A glutamate on a helix of the flagellar protein FlbT set its negative charge beside a patch of leucine, isoleucine and valine side chains. This was the site for an antibody Fv, mutated in its heavy chain (HC) and light chain (LC). Every structure and outcome here came from modelling, and none was checked by experiment.

Target sequence: MPLMLTLKPGERVILAGAVIKNGPTVSHLQIENQVTLLRQKDILTEIEATTPCKKIYLIVQLMYIGDGLNSELAQVYWDLVRDVLTAAPSTNDLISQISAYILNSSFYPALKVAKKLILYEEELIKHATTLG

Starting Fv: VH: DVQLQESGPSLVKPSQTLSLTCSVTGDSILRSAWSWIRKFPGNRLEYMGYVRIFDLTGYNPSLKSRISITRDTSKNQYYLDLNSVTTEDTATYYCANNELDYWGQGTLVTVSA VL: DIVLTQSPATLSVTPGNSVSLSCRASQSVGSELHWYQQKSHESPRLLIKFASTLESGIPSRFSGSGSGTDFTLSINSVETEDFGMYFCQQSYSYPYTFGGGTKLEIK

Structure prediction before any mutation:
């Protein structure tokens, strides 16, 4: 069951653990087997990971596109989780879901929940600045 | 697999800053911690420190505030800066991954007037 | 810092004979003790990780044992390519530390 992938000029995709940047013209690719894939819209760079929840997303992203959980990524993840739960206890449900997925090696579902966590963080920041 | 290569000057004058580059191929430096180690004349090895994601570092206390390890993920490189060197900093400098199972070739840096 | 003391400092051996190299830690490092070989003008080469696990590509004549504070690297039937320096290294705590080395030389 092939997947058709169209890349815009300069568009990045992470495919089977490789970070691929398309050249100056549109590319059309056919992926003939099941592989890990992240489109540019779902890729977070380290420079973009400016908030604690974005950093959690990036760590989960690295688990997904790499060799899964290792001791170093685990240490950074749990430290970030501790900091976020301390600052915002209302994040507990989303974080518990992410952590359960990580412990079960379900990194793509973990990443999807981590995206929800980023959106929740944005709502928390928005309400804090409005109350002011 | 992963390959590391050190580059930089082989001769540095006392009181200057020793600056080295490690170029990494075969893996992204974002995914792990990356180390600097040196070997003195007389075969003594010293772990100098590491850098990892979010520019987090850990330095050997023996180097105090003289050491700085930084990285550039866009070039897949990381760097050693050692300030205020003396002749006792003469050593072969190695870059290596966190587990110390992949090493560069090493570069001899001599500190001499 | 955890001090690793290697003995003997130099070990002379006739090829074909077996040897053992000792590494003693100043405090327990559990099994987080690793062994390296370094030949002249080469980088260190990992031989044994986590006290007893042979690294891929390393000949089976190398083996490691021990836990806590006392560790041993054994080489059965030493070959001429085995001569050089051997270092132990602990990863139990930062900073990582290395032993002073054992030089294995031809008798």

Numbering is sequential along each chain, and residues without an HC or LC label belong to FlbT.

The first mutant combined HC I53R with LC V29I. The starting Fv had no reliable pose, so neither old residue had contacts to assign. The mutant was predicted to bind better and became the working design. HC Arg53, in CDR-H2, formed a salt bridge with Glu46, while LC Ile29, in CDR-L1, made no lasting contact. The charge pair was the likelier cause, although the mutations were not separated.

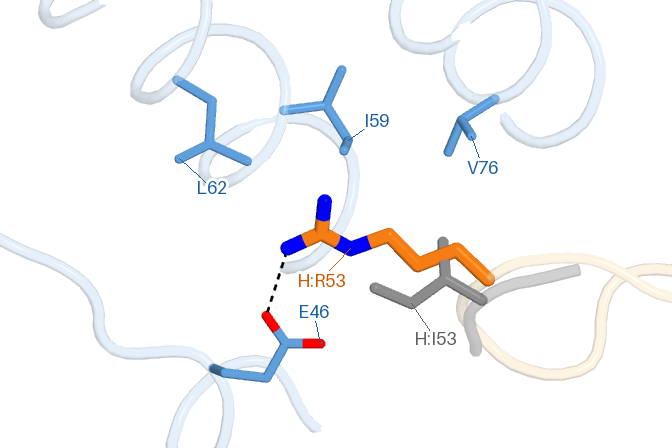
HC I53R near Glu46, Ile59, Leu62 and Val76, with the old side chain gray, the new one orange and target residues blue. Each close-up shows one of several predicted models, with close polar atoms joined by dashes; the text follows the consensus of the predictions, so the two can differ.

HC L30F/R53I with LC I29V reversed both mutations, removing the bridge to Glu46, and enlarged HC Leu30, a CDR-H1 residue with no consistent partner. Predicted binding was worse, and the Fv could no longer be placed with confidence. This was simply the starting sequence plus HC Phe30, which evidently could not anchor it.

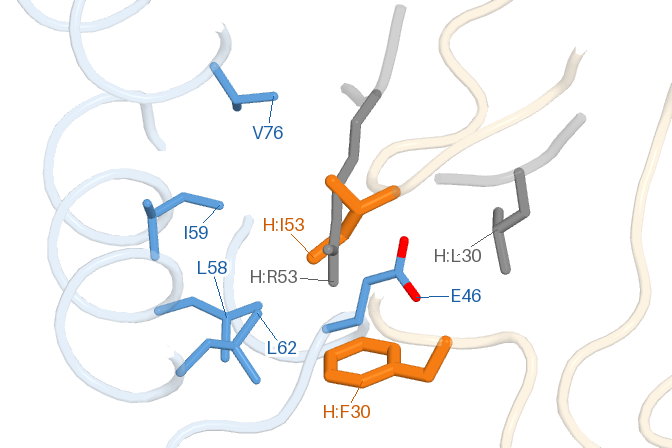
HC R53I and L30F beside target Glu46, Leu58, Ile59, Leu62 and Val76.

In HC S32R/A33F/R53I, the arginine paired with Glu46 was replaced along with two small CDR-H1 residues that only grazed Glu72. This mutant was predicted to bind far better and took over as the working design. The pose shifted. HC Phe33 lay against Glu72, Gln75 and Val76, with a backbone hydrogen bond to Glu72, and HC Ile53 settled among Glu46, Leu58, Ile59 and Val76. HC Leu30 and HC Arg31 reached Leu62, while HC Tyr50 lost its hydrogen bond to Asp79 and HC Arg52 left Gln75. Burying nonpolar surface probably outweighed the lost polar contacts, though no single mutation could take the credit.

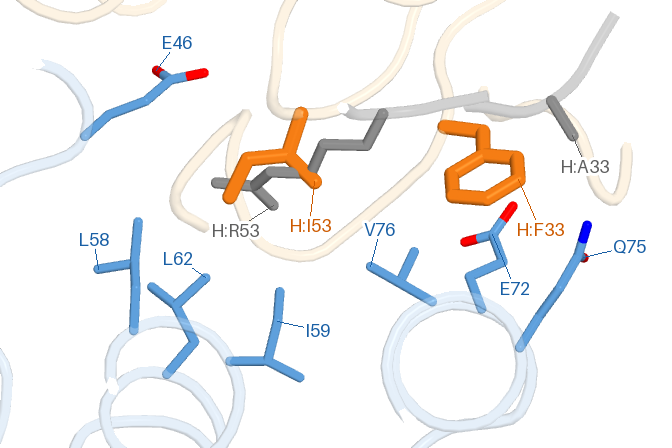
HC R53I and A33F with target Glu46, Leu58, Ile59, Glu72, Gln75 and Val76.

HC F33M/I53A changed the ring lying on Glu72, Gln75 and Val76 and the isoleucine against Leu58 and Ile59. It was predicted to bind far worse, and no dependable pose emerged. A flexible methionine and a short alanine presumably left the surface around Val76 poorly covered.

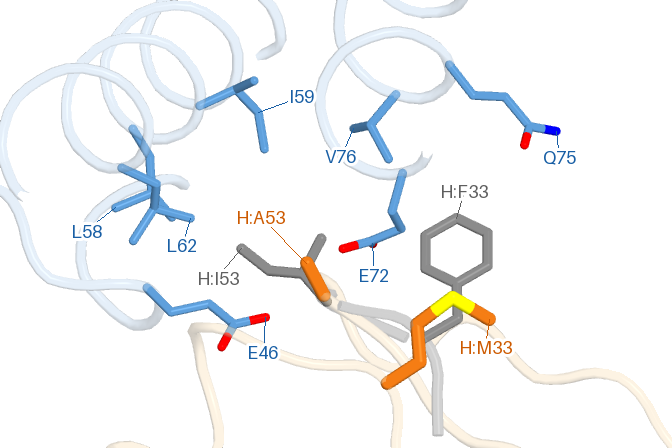
HC I53A and F33M, shown with target Leu58, Ile59, Glu72, Gln75 and Val76.

HC R31E/F54E/E99L involved all three heavy-chain loops. HC Arg31 had hydrogen-bonded to the backbone of Leu62 and Gly68, and HC Phe54 had rested on Glu46, Lys55, Leu58 and Ile59. HC Glu99, in CDR-H3, had hydrogen-bonded to Ser71 while close to the like-charged Glu72. Modelled binding was far worse, with no convincing placement. The new carboxylates were probably poor substitutes, since glutamate can neither donate hydrogen bonds to backbone carbonyls nor be buried cheaply.

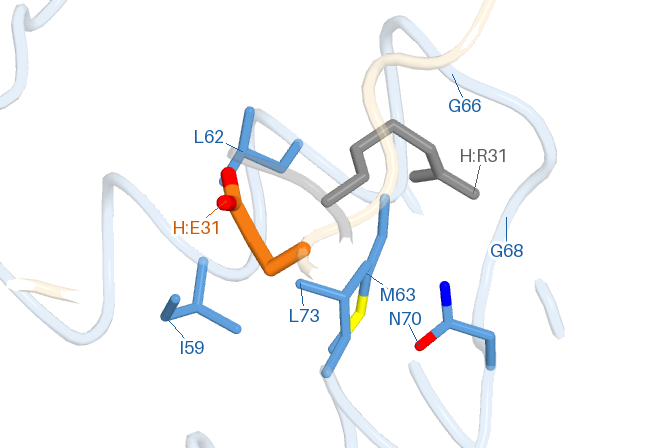
HC R31E among target Leu62, Met63, Gly66, Gly68, Asn70 and Leu73.

The single mutation HC G58Y replaced a CDR-H2 glycine that had no persistent contact with FlbT. The mutant was predicted to bind better and was carried forward. The tyrosine made no steady contact either, so the interface did not explain the gain. It may have supported the loop.

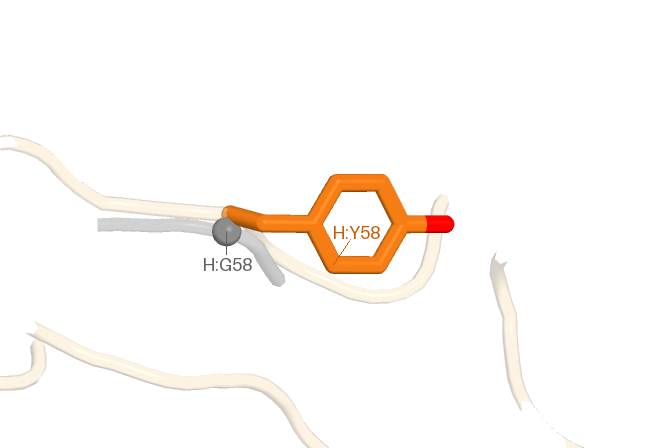
HC G58Y, with no target residue near enough to be drawn.

HC R31V/R32V/N98S exchanged the arginine that reached Leu62 and the loop around Gly68, together with two residues that brushed Glu72. The prediction was for worse binding. HC Val32 met Glu72 and Leu73, and HC Ser98 hydrogen-bonded to Glu72, but HC Val31 found no partner. HC Leu30 also left Leu62, and HC Phe33 lost its backbone hydrogen bond. The new contacts apparently did not repay those losses.

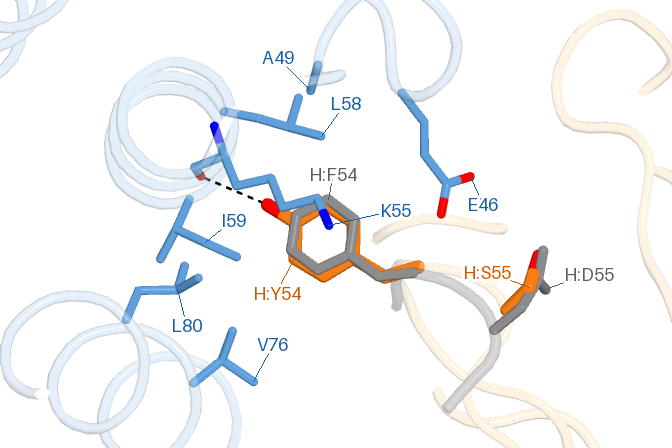
HC F54Y and D55S with target Glu46, Lys55, Leu58 and Ile59.

That mutant was preceded by HC F33I/F54Y/D55S, made from the same working design. It altered the rings on Val76 and on Leu58 and Ile59, plus an aspartate close to Glu46. Binding was predicted to be far worse, and the pose became uncertain. Removing a like charge should have done little harm, so suspicion fell on the branched isoleucine, the added tyrosine hydroxyl, or both.

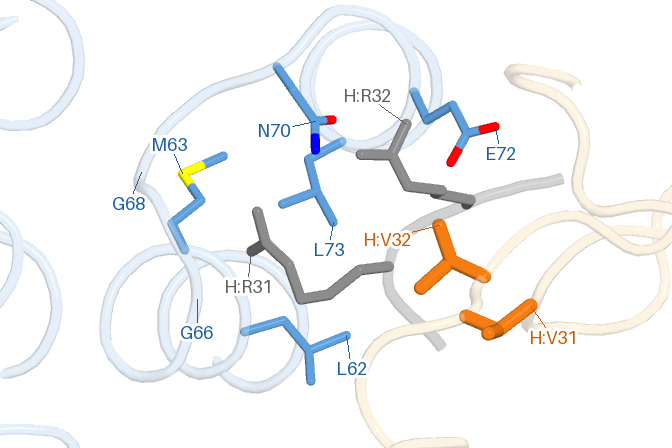
HC R31V and R32V near target Leu62, Gly68, Asn70, Glu72 and Leu73.

HC D55N/L56V/E99K replaced the aspartate near Glu46, a leucine without steady contacts, and the glutamate beside Ser71 and Glu72. Predicted to bind better, it became the working design. HC Asn55 only skimmed Glu46, HC Val56 stayed uninvolved, and HC Lys99 leaned on Glu72 without the hydrogen bond to Ser71. No salt bridge appeared at these positions, so relief of repulsion from the target's glutamates seemed the best explanation.

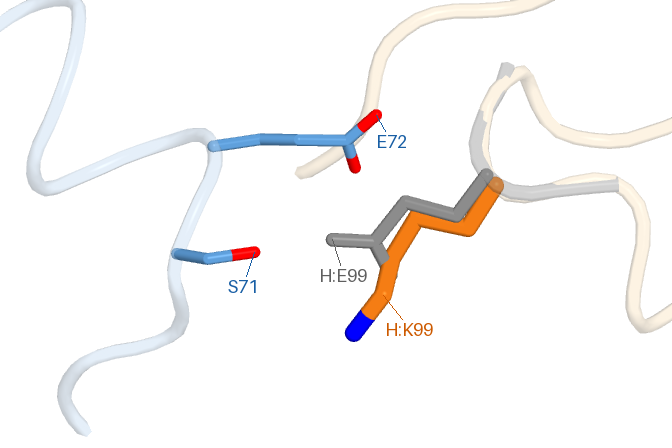
HC E99K beside target Ser71 and Glu72.

Within CDR-H1, HC L30E/R31Y/F33Y changed the leucine on Leu62, the arginine bonded to the target's backbone, and the ring on Gln75 and Val76. Computed binding was far worse. HC Glu30 still touched Leu62 but brought its charge near Glu46, and HC Tyr31 retained only Leu73. HC Tyr33 kept the ring's contacts and added a hydrogen bond to Gln75, while HC Arg32 gained a salt bridge with Glu72. Repulsion and the missing HC Arg31 network probably outweighed these additions.

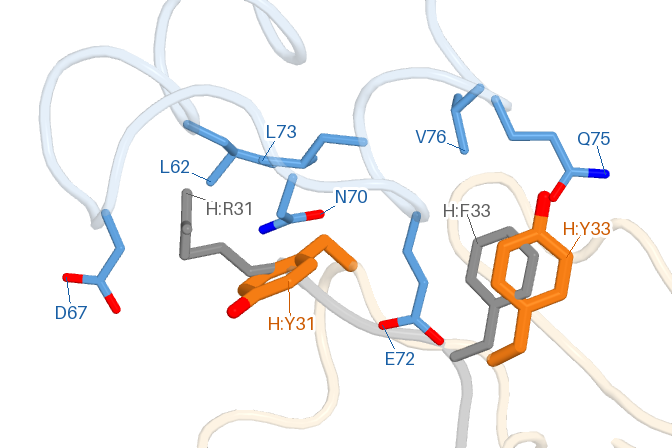
HC R31Y and F33Y with target Leu62, Glu72, Leu73, Gln75 and Val76.

HC F33K/F54D put charges in place of the phenylalanines covering Val76 and the Leu58 and Ile59 patch. This mutant was expected to bind far worse and had no trustworthy pose. Although Glu72 and Lys55 offered opposite charges nearby, pairing with them presumably could not replace the aromatic packing.

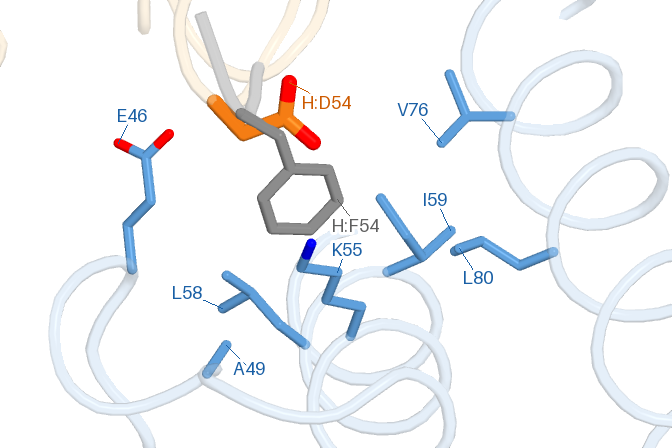
HC F54D near target Glu46, Ala49, Lys55, Leu58 and Ile59.

In HC R52N/N55R, the old arginine had lain against Val76 and the old asparagine had lightly touched Glu46. The swap was predicted to bind far worse. HC Arg55 formed a salt bridge with Glu46, but HC Asn52 scarcely reached Val76. Further off, HC Leu30 lost Leu62, and HC Arg31 lost its hydrogen bonds to Gly68 and Asn70, suggesting that the change in CDR-H2 had unseated CDR-H1.

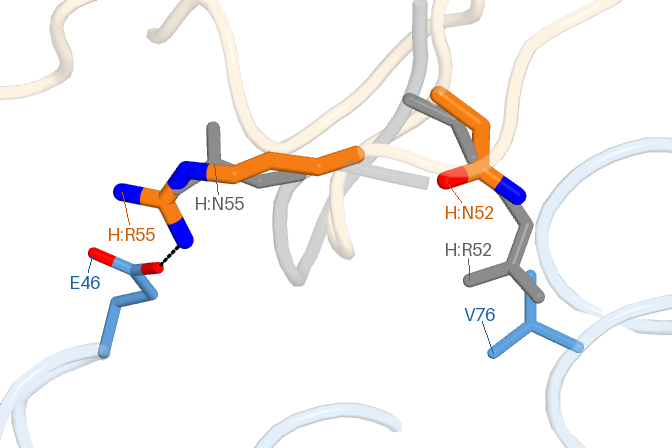
HC R52N and N55R with target Glu46 and Val76.

HC R31Q/I53S/F54L replaced the arginine spanning Leu62 and the Gly68 loop, and the pair that shared Leu58 and Ile59. Predicted binding came out far worse. HC Gln31 held Leu62 but not the loop, and HC Ser53 made only glancing contacts. HC Leu54 kept Lys55 and the backbone hydrogen bond to Glu46, but lost Leu58 and Ile59. Each replacement seemed too small for its place.

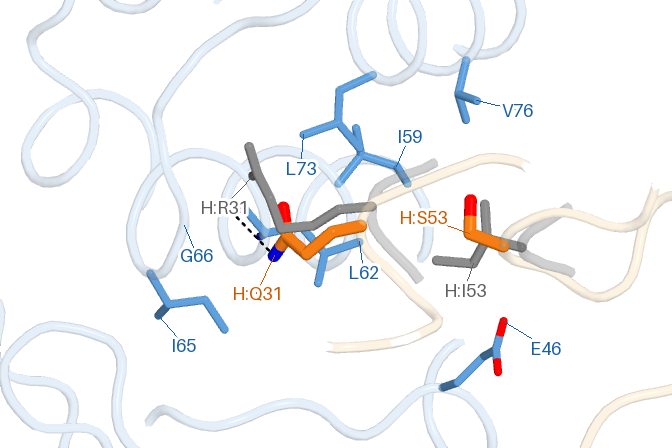
HC R31Q and I53S among target Glu46, Ile59, Leu62, Gly66, Leu73 and Val76.

HC F33S/F54M exchanged the ring on Glu72, Gln75 and Val76 and the ring on Glu46, Lys55, Leu58 and Ile59. It was predicted to bind far worse. HC Ser33 hydrogen-bonded to Glu72 without the former packing, HC Met54 rested only against Lys55, and HC Arg52 came off Val76. Both mutated positions kept their backbone hydrogen bonds, which pointed to lost side-chain burial as the cause.

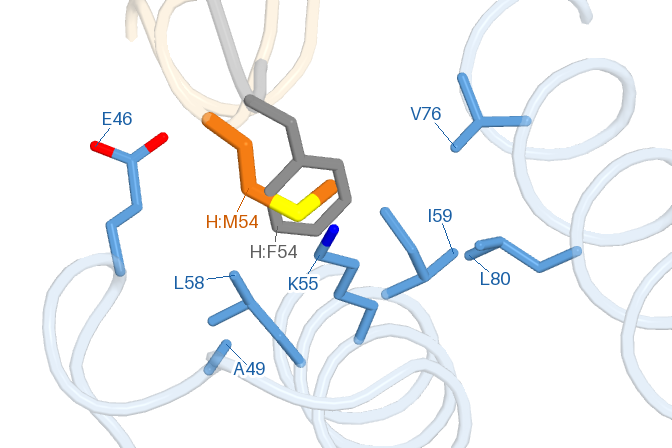
HC F54M beside target Glu46, Lys55, Leu58 and Ile59.

The best design overall carried HC S32R/A33F/D55N/L56V/G58Y/E99K and LC V29I. It was predicted to bind far better than the starting Fv, with a confidently modelled interface.

Final Fv: VH: DVQLQESGPSLVKPSQTLSLTCSVTGDSILRRFWSWIRKFPGNRLEYMGYVRIFNVTYYNPSLKSRISITRDTSKNQYYLDLNSVTTEDTATYYCANNKLDYWGQGTLVTVSA VL: DIVLTQSPATLSVTPGNSVSLSCRASQSIGSELHWYQQKSHESPRLLIKFASTLESGIPSRFSGSGSGTDFTLSINSVETEDFGMYFCQQSYSYPYTFGGGTKLEIK

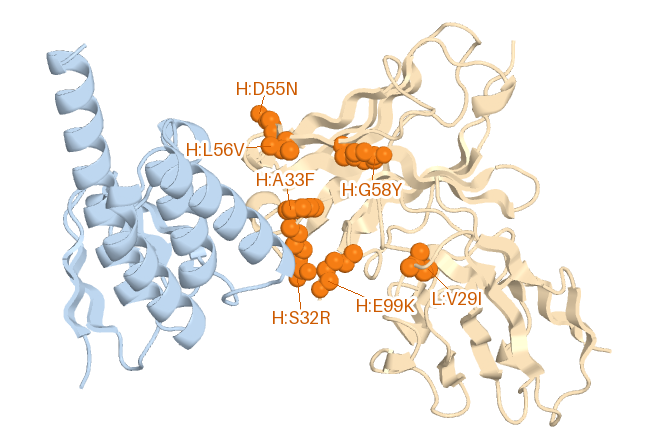
The whole complex, with FlbT pale blue, the Fv pale orange and side chains that differ from the start as orange spheres.

The predictions favored a heavy-chain interface with a nonpolar centre: phenylalanine at HC 33 over Gln75 and Val76, and isoleucine at HC 53 with phenylalanine at HC 54 over Leu58 and Ile59. HC Leu30 on Leu62 and HC Arg52 on Val76 flanked this core. At HC 31 they favored arginine, a donor long enough to reach the backbone of both Leu62 and Gly68. Near the target's glutamates they preferred neutral asparagine at HC 55 and lysine at HC 99, while framework HC Arg71 paired with Glu46. Tyrosine at HC 58 helped without a steady contact.

Most of these preferences were inferred from grouped mutations. With that caution, the predictions argued against shrinking or charging the core side chains, shortening HC Arg31, placing acids near Glu46 or Glu72, and trading close packing for a new salt bridge or hydrogen bond.